A phenylalanine on a strand of the target, a DUF1934 domain-containing protein from Mycoplasma struthionis, offers its aromatic ring to an 80-residue helical minibinder. Other hydrophobic residues lie around it, with serines and asparagines elsewhere in the site. All structures and binding outcomes here are computed, and none is measured.

Target sequence: MYLKYLLLSSNQNIEPSFESDYLKYTEETEGEFIVIKYKDLENNEASLRVSNNEAQIIFNGNKMDLALKRKVSNTFYFGEIKITFDCFLTSIVVKNKIIELNYDLLQNDTIIVSNIARFEFYKEKGGQLK

Starting binder: MSEKEEKKALIEKLLERMKNNSALLDLVEKKLDEGDYDAIKALIIAYYGGAYTDEILKLSDEEILEFIKKLKKEYKEANQ

Predicted complex (target, then binder):
């Protein structure tokens, strides 16, 4: 059981900005949430927690909290560097073998970027979508 | 691929997605005027969802400045 994580632009018809390798994952259900846990290529813990109206992504020791149609302030740490954004989740797509989160990062109510965080689920490496 | 070639490929990938974003360019220029290269790195890293954190952190201030010069040039060319 493997996932691939992709970062896509909602504004462009181009290749993903980032595409992971096939990563082993576990899936749990916690109430209304689907909880996906995996380790990235550097063996850091990563996770996705998603419901109908909110989500949380854990990456590189950071936590990004997202709520559908509401701004949520998140502070990220990259090494010793700290930065805060308002994050606005515009849509959640949960369908067979795919989870997509469309979100904006804002500073001072200005959208800096619109991203699609896409998780694809596979039974086997290099296989069809699970 | 050598470290120099990997860095060049990364820079080209970053430029391609960022070159059409006037709000980002304005914010980057503001941080550059403030001399805050750390803020610029953080903006680029967050723009890509954290995907290139270590690679971007390794960039020197001079490399960040050169990246911004290229970004401004490509933005102007795209908006002729």
């Amino acid at each position: 059981m493997y996932l691939k994580y992709l970062l896509l632009s909602s504004n462009q018809n181009i290749e993903p900005s980032f595409e992971s390798d096939y990563l082993k994952y576990t899936e749990e259900t916690e109430g209304e949430f689907i909880v996906i846990k995996y380790k990235d290529l550097e063996n850091n813990e990563a996770s996705l927690r998603v419901s109908n109206n909110e989500a949380q992504i854990i990456f590189n020791g950071n936590k990004m909290d997202l709520a559908l149609k509401r701004k949520v302030s998140n502070t990220f740490y990259f090494g010793e560097i700290k930065i805060t954004f308002d994050c606005f989740l515009t849509s959640i797509v949960v369908k067979n073998k795919i989870i997509e989160l469309n979100y904006d990062l804002l500073q001072n109510d200005t959208i800096i970027v619109s991203n699609i965080a896409r998780f694809e689920f596979y039974k086997e490496k290099g296989g069809q979508l699970k | 691929m050598s470290e120099k070639e990997e860095k060049k490929a990364l820079i080209e990938k970053l430029l391609e997605r960022m070159k059409n974003n006037s709000a980002l360019l304005d914010l980057v220029e503001k941080k550059l005027d403030e001399g805050d290269y750390d803020a610029i790195k953080a903006l680029i890293i967050a723009y890509y969802g954290g995907a290139y954190t270590d690679e971007i952190l390794k960039l020197s201030d001079e490399e960040i400045l050169e990246f911004i010069k290229k970004l401004k040039k490509e933005y102007k060319e795209a908006n002729q």

That phenylalanine is target F78. The binder's third helix lies against it and target I81, I83 and F85, while the following loop meets target S17, F18 and N60. Each step makes one or more swaps in the binder and is compared with the reference, the best design so far, initially the starting binder.

What does Y48F/L57F do in the third and fourth helices? Predicted binding is weaker. Binder position 48 still rests on target S17 without its hydroxyl, and F57 adds target F78 to the leucine's contact with I81, while binder A46 loses F78. The new ring may crowd this area, but the step cannot separate the two swaps.

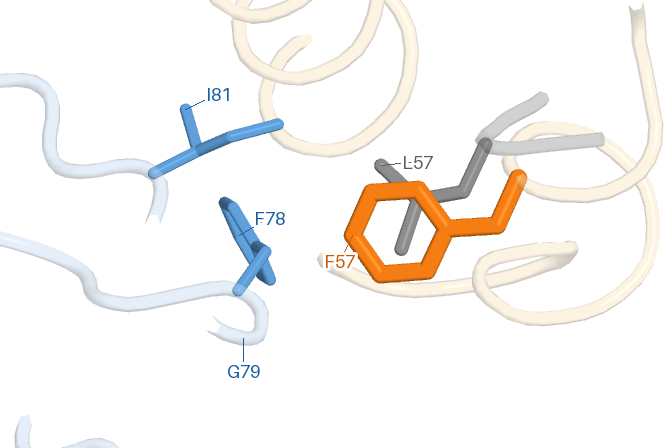
L57F beside target F78, G79 and I81, with the old side chain gray, the new one orange and target residues blue. These views use one predicted model apiece and draw its polar contacts as dashes; the text follows the consensus of the predictions, so the two can differ.

How does A42K fare in the third helix? Predicted affinity is far lower. The alanine sits against target I83, whereas the lysine variant cannot be placed reliably on the target. A long, charged side chain probably fits poorly in this hydrophobic spot.

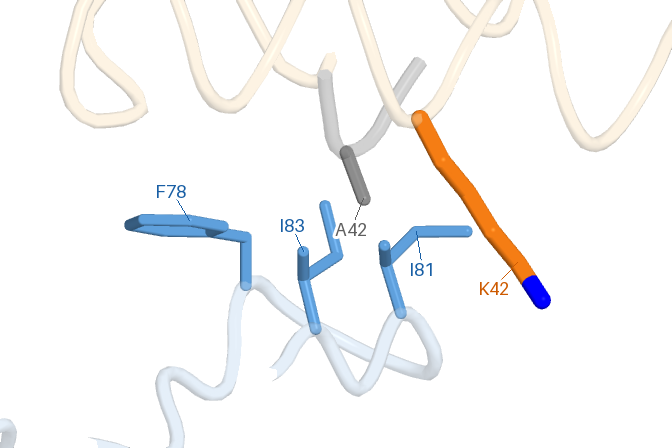
A42K with target F78, I81 and I83.

What follows from A23D/A46G, in the second and third helices? Predicted binding is about the same. Binder D23 settles against target T110, which the alanine only grazed. Binder G46, lacking a side chain, merely brushes target F78 and F85, where the alanine made firmer contact. A gain could be offsetting a loss, or both could be negligible; neither swap is kept.

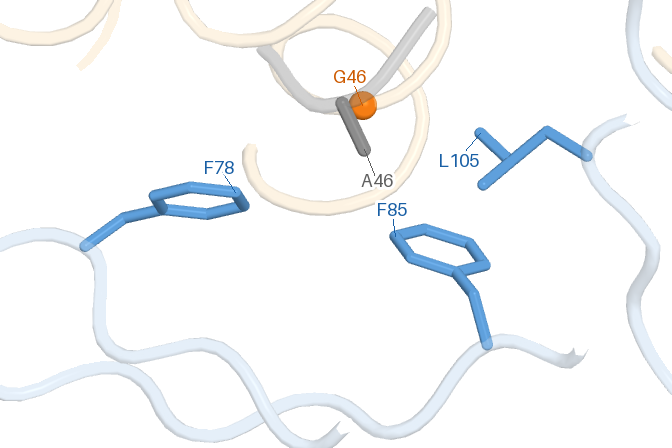
A46G with target F78, F85 and L105.

Does E16K, a charge reversal in the first helix, matter? Predicted affinity hardly moves. Neither glutamate nor lysine keeps a consistent contact with the target, which probably explains the indifference. The starting binder remains the reference.

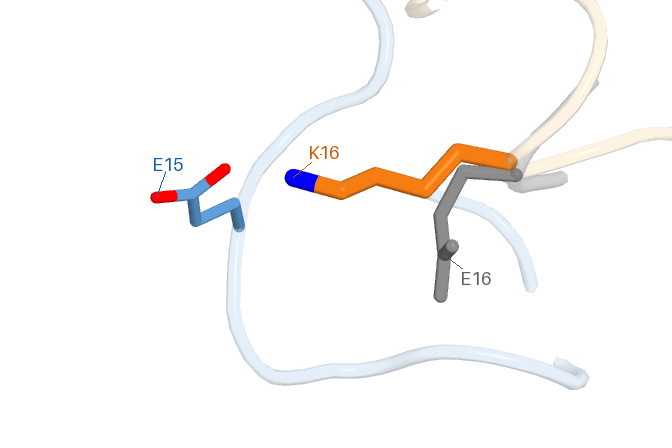
E16K near target E15.

What happens with I45V in the third helix? It leaves predicted binding essentially unchanged. Valine is one carbon smaller but keeps isoleucine's branch next to the backbone, and it still meets target F78. Binder Y48 gains target L7 and binder A46 loses F78, with no net benefit to carry forward.

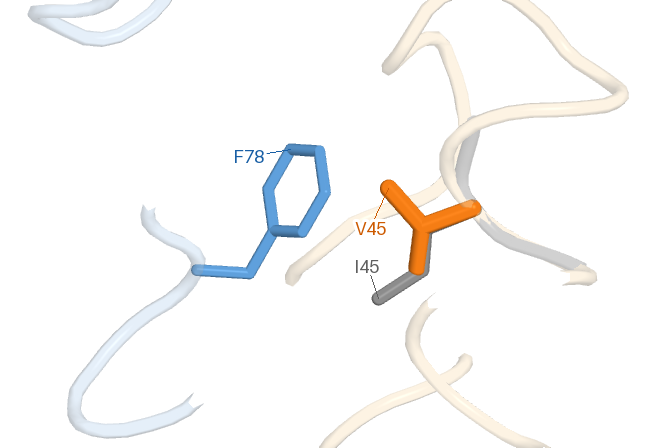
I45V next to target F78.

How does A51P affect the loop after the third helix? It is predicted to diminish binding. Proline touches target F18 as alanine does, but binder Y52 loses its hydrogen bond to the backbone of target S17, and binder A46 again loses F78. Proline's ring restricts the backbone and may alter how the loop sits.

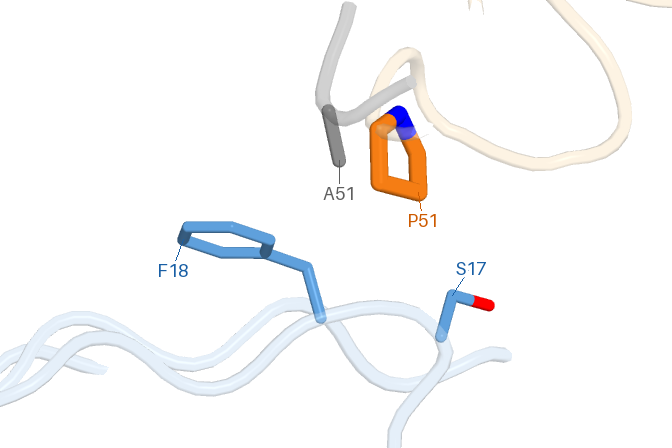
A51P with target S17 and F18.

What comes of R17L/Y52H, in the first helix and that same loop? Predicted affinity is lower. Binder R17 hydrogen-bonds to target S17, while leucine has no polar side chain and only skims target Q12. Histidine keeps neither Y52's bond to the target S17 backbone nor its contact with F18. Losing both holds on this strand plausibly explains the drop, though each swap's share is unknown.

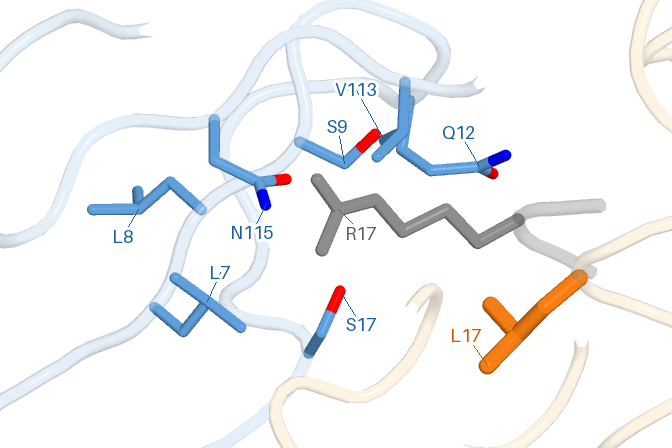
R17L among target L7, L8, S9, Q12, S17, V113 and N115.

What about I45L, which exchanges one isomer for another? Predicted binding weakens. Leucine still lies on target F78, and binder A46 loses that ring just as it did with the neutral I45V, so the contacts do not explain the difference. Position 45 may prefer the early branching that isoleucine and valine share.

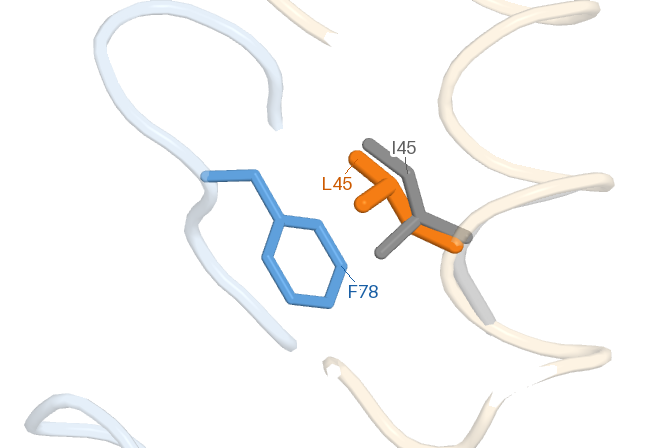
I45L next to target F78.

How does the binder respond to L24A/Y47D in the second and third helices? Predicted affinity is roughly level, and the reference stays. Alanine retains little of the leucine's contact with target I112. Aspartate still touches target V113, but the hydrogen bond from the binder backbone to target N115 disappears. Binder Y52's bond to target S17 also goes, so that loss alone may not account for the A51P result.

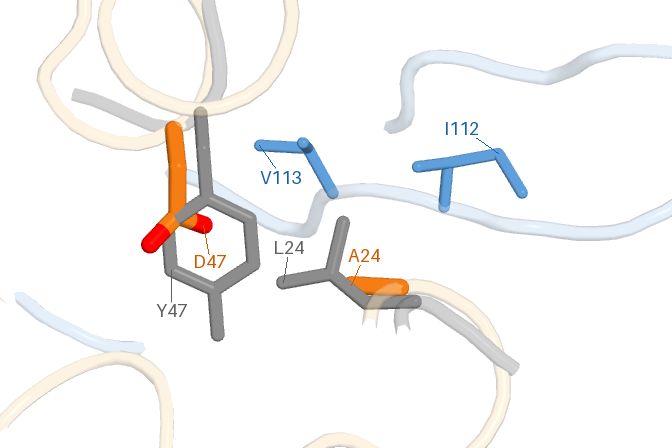
L24A/Y47D with target I112 and V113.

What is the effect of L43A in the third helix? The swap is predicted to diminish binding. Leucine lies against target I83 and F85, which alanine scarcely reaches. With no other contact changes, the likely cause is lost hydrophobic burial, suggesting that this position needs some bulk.

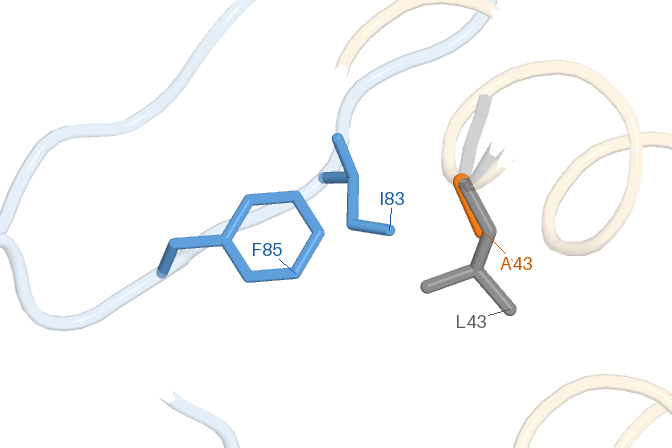
L43A with target I83 and F85.

Where does D38V/A51W, in the third helix and the following loop, leave the design? Predicted binding is weaker. Valine keeps the aspartate's contact with target I81, and tryptophan touches target Y5 as well as F18. However, binder K41 loses target I81 and binder L43 loses I83. The large ring may shift the helix, though the effect of the valine cannot be separated out.

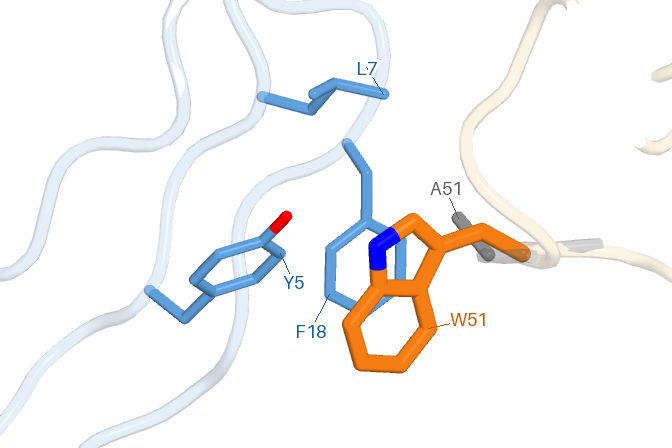
A51W with target Y5, L7 and F18.

How does L57Y do in the fourth helix? Predicted affinity falls. Tyrosine touches target I81 just as leucine does, so the contacts offer no clear reason. Together with Y48F/L57F, the result suggests that an aromatic ring suits binder position 57 poorly.

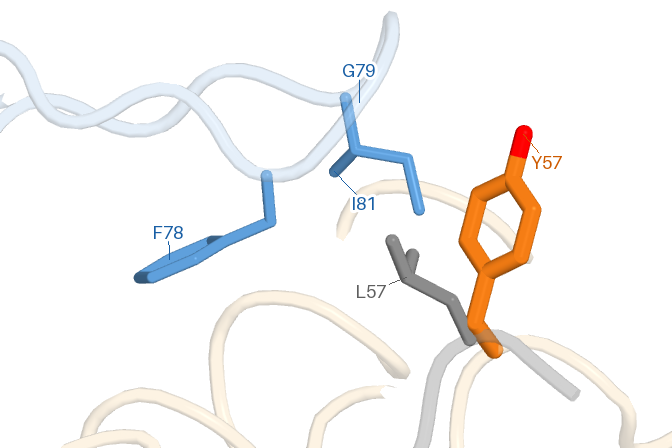
L57Y beside target F78, G79 and I81.

Does Y47L make a difference in the third helix? Predicted binding stays much as it was, and the swap is not kept. Leucine preserves the contact with target V113, while the binder's backbone hydrogen bond to target N115 is lost. As with L24A/Y47D, neither the ring nor that bond appears essential.

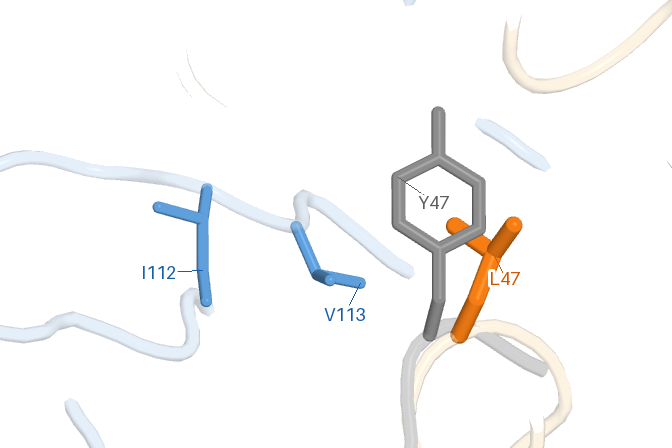
Y47L with target I112 and V113.

What does G50A bring to the loop? It is predicted to diminish binding. The glycine backbone hydrogen-bonds to target N60; alanine loses this bond and only grazes target F59. Nearby, binder Y52 gives up its bond to target S17 and the backbone of binder Y48 forms one. Glycine can adopt backbone angles that are awkward for alanine, so the loop may be rearranging.

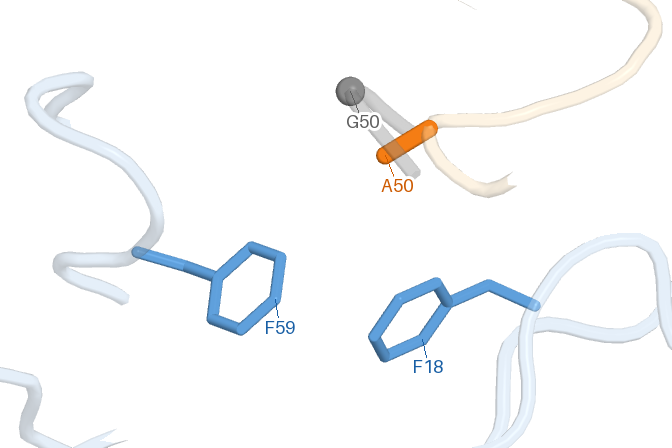
G50A with target F18 and F59.

And E16L, back in the first helix? Predicted affinity is practically the same. Like glutamate and lysine, leucine finds no lasting partner on the target. Binder L27 loses target Q107 at no apparent cost, and the starting binder is still the reference.

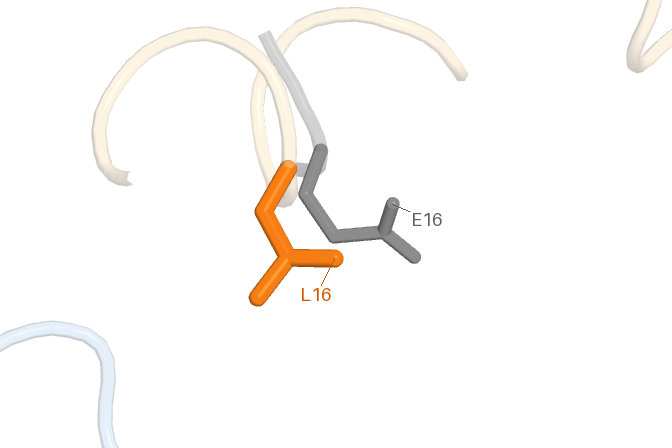
E16L, with no target residue close enough to be drawn.

What does D38I/L43F do along the third helix? Predicted binding is stronger, and this design becomes the reference. Isoleucine replaces a charged group against target I81. Phenylalanine keeps target I83 and trades F85 for Q107. The neighbours adjust: binder A42 gains target F78, A46 moves from target F78 to F76, and Y48 gains target L7, while binder K41 and T53 lose contacts. A better hydrophobic match is plausible, but this step credits neither swap alone.

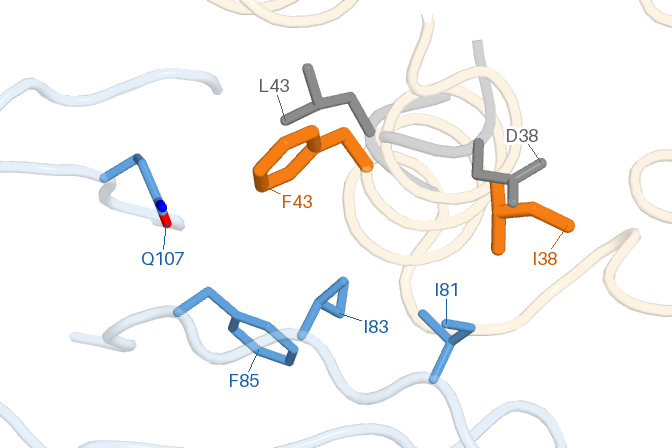
D38I/L43F with target I81, I83, F85 and Q107.

How does A46V fare in the same helix? It is predicted to boost binding and is carried forward. In the reference, alanine touches target F76 and F85; valine keeps these and adds F78 and I83. Binder F43 regains target F85, and binder R17 forms a hydrogen bond to the backbone of target S114. Valine's extra methyl groups probably fill space left by alanine. Glycine's neutral showing came in a different background and alongside another swap.

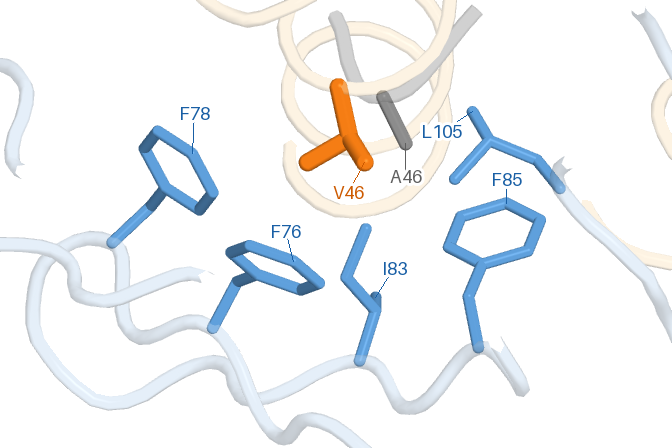
A46V among target F76, F78, I83, F85 and L105.

What happens when I38D restores the original aspartate? Predicted affinity is lower, so isoleucine stays. Both residues touch target I81, but with aspartate, binder V46 loses target I83, and new contacts from binder R17 and T53 do not compensate. This step isolates position 38 and suggests that, in this background, a hydrophobic side chain suits target I81 better than a charged one.

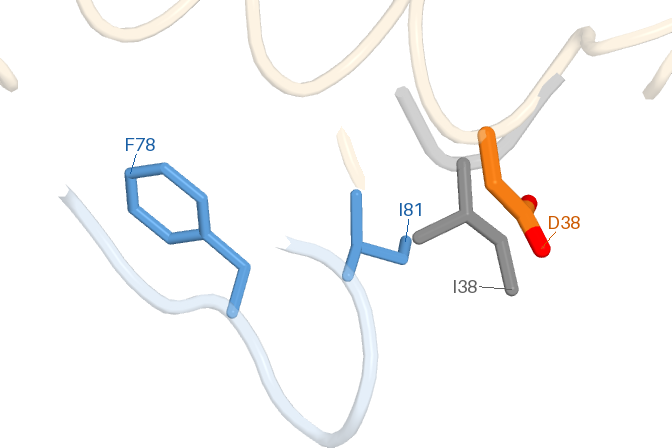
I38D with target F78 and I81.

What results from Y48M at the end of the third helix? Predicted affinity is higher, making this the new reference. Tyrosine rests on target L7 and S17, which methionine touches only lightly, while binder R17 gains a hydrogen bond to the backbone of target L8. The slimmer, flexible side chain may give the arginine room to approach that strand. The earlier Y48F retained a ring and was never tried alone.

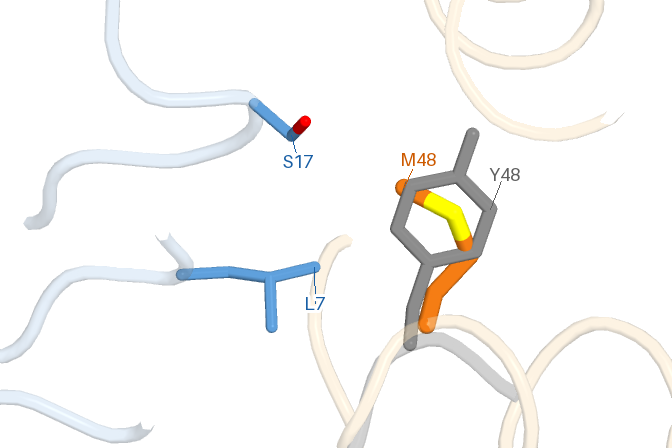
Y48M with target L7 and S17.

The best design overall carries D38I/L43F/A46V/Y48M. Its predicted binding is far stronger than the starting binder's, and its interface is modelled with confidence.

Final binder: MSEKEEKKALIEKLLERMKNNSALLDLVEKKLDEGDYIAIKAFIIVYMGGAYTDEILKLSDEEILEFIKKLKKEYKEANQ

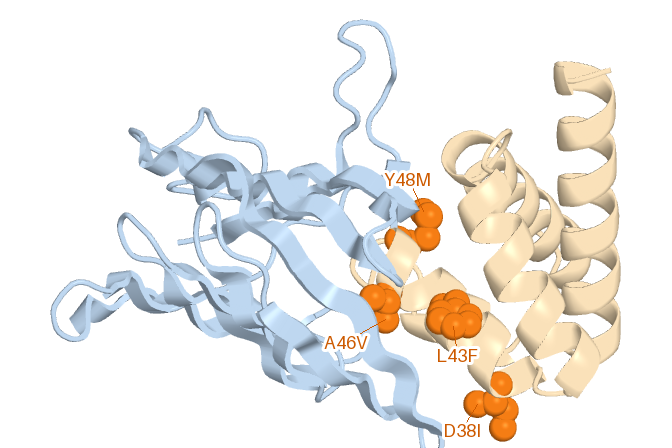
The whole final complex, with the target pale blue, the binder pale orange and the side chains that differ from the start as orange spheres.

For this target, the predictions favor a well-fitted hydrophobic third helix against target F76, F78, I81, I83 and F85. On the binder, that means isoleucine at 38, a small alanine at 42, a bulky hydrophobe at 43, isoleucine or valine at 45, and valine at 46. At the more polar part of the site, they favor methionine at binder 48 and keeping R17 and Y52 together, which in the final model hydrogen-bond to target L8, S17 and N115 between them. Binder G50 and A51 are best left in the loop. Binder positions 16 and 47 appear tolerant, as does 24 on the evidence of one paired swap.

The predictions argue against lysine at binder 42 above all, and also against aspartate at 38, alanine at 43 or 50, leucine at 45, proline at 51 and tyrosine at 57. Phenylalanine at 57 and tryptophan at 51 are suspect too, though each was tried only with another swap. Both reach more of the target in designs with weaker predicted binding, so extra contact alone is a poor guide to fit.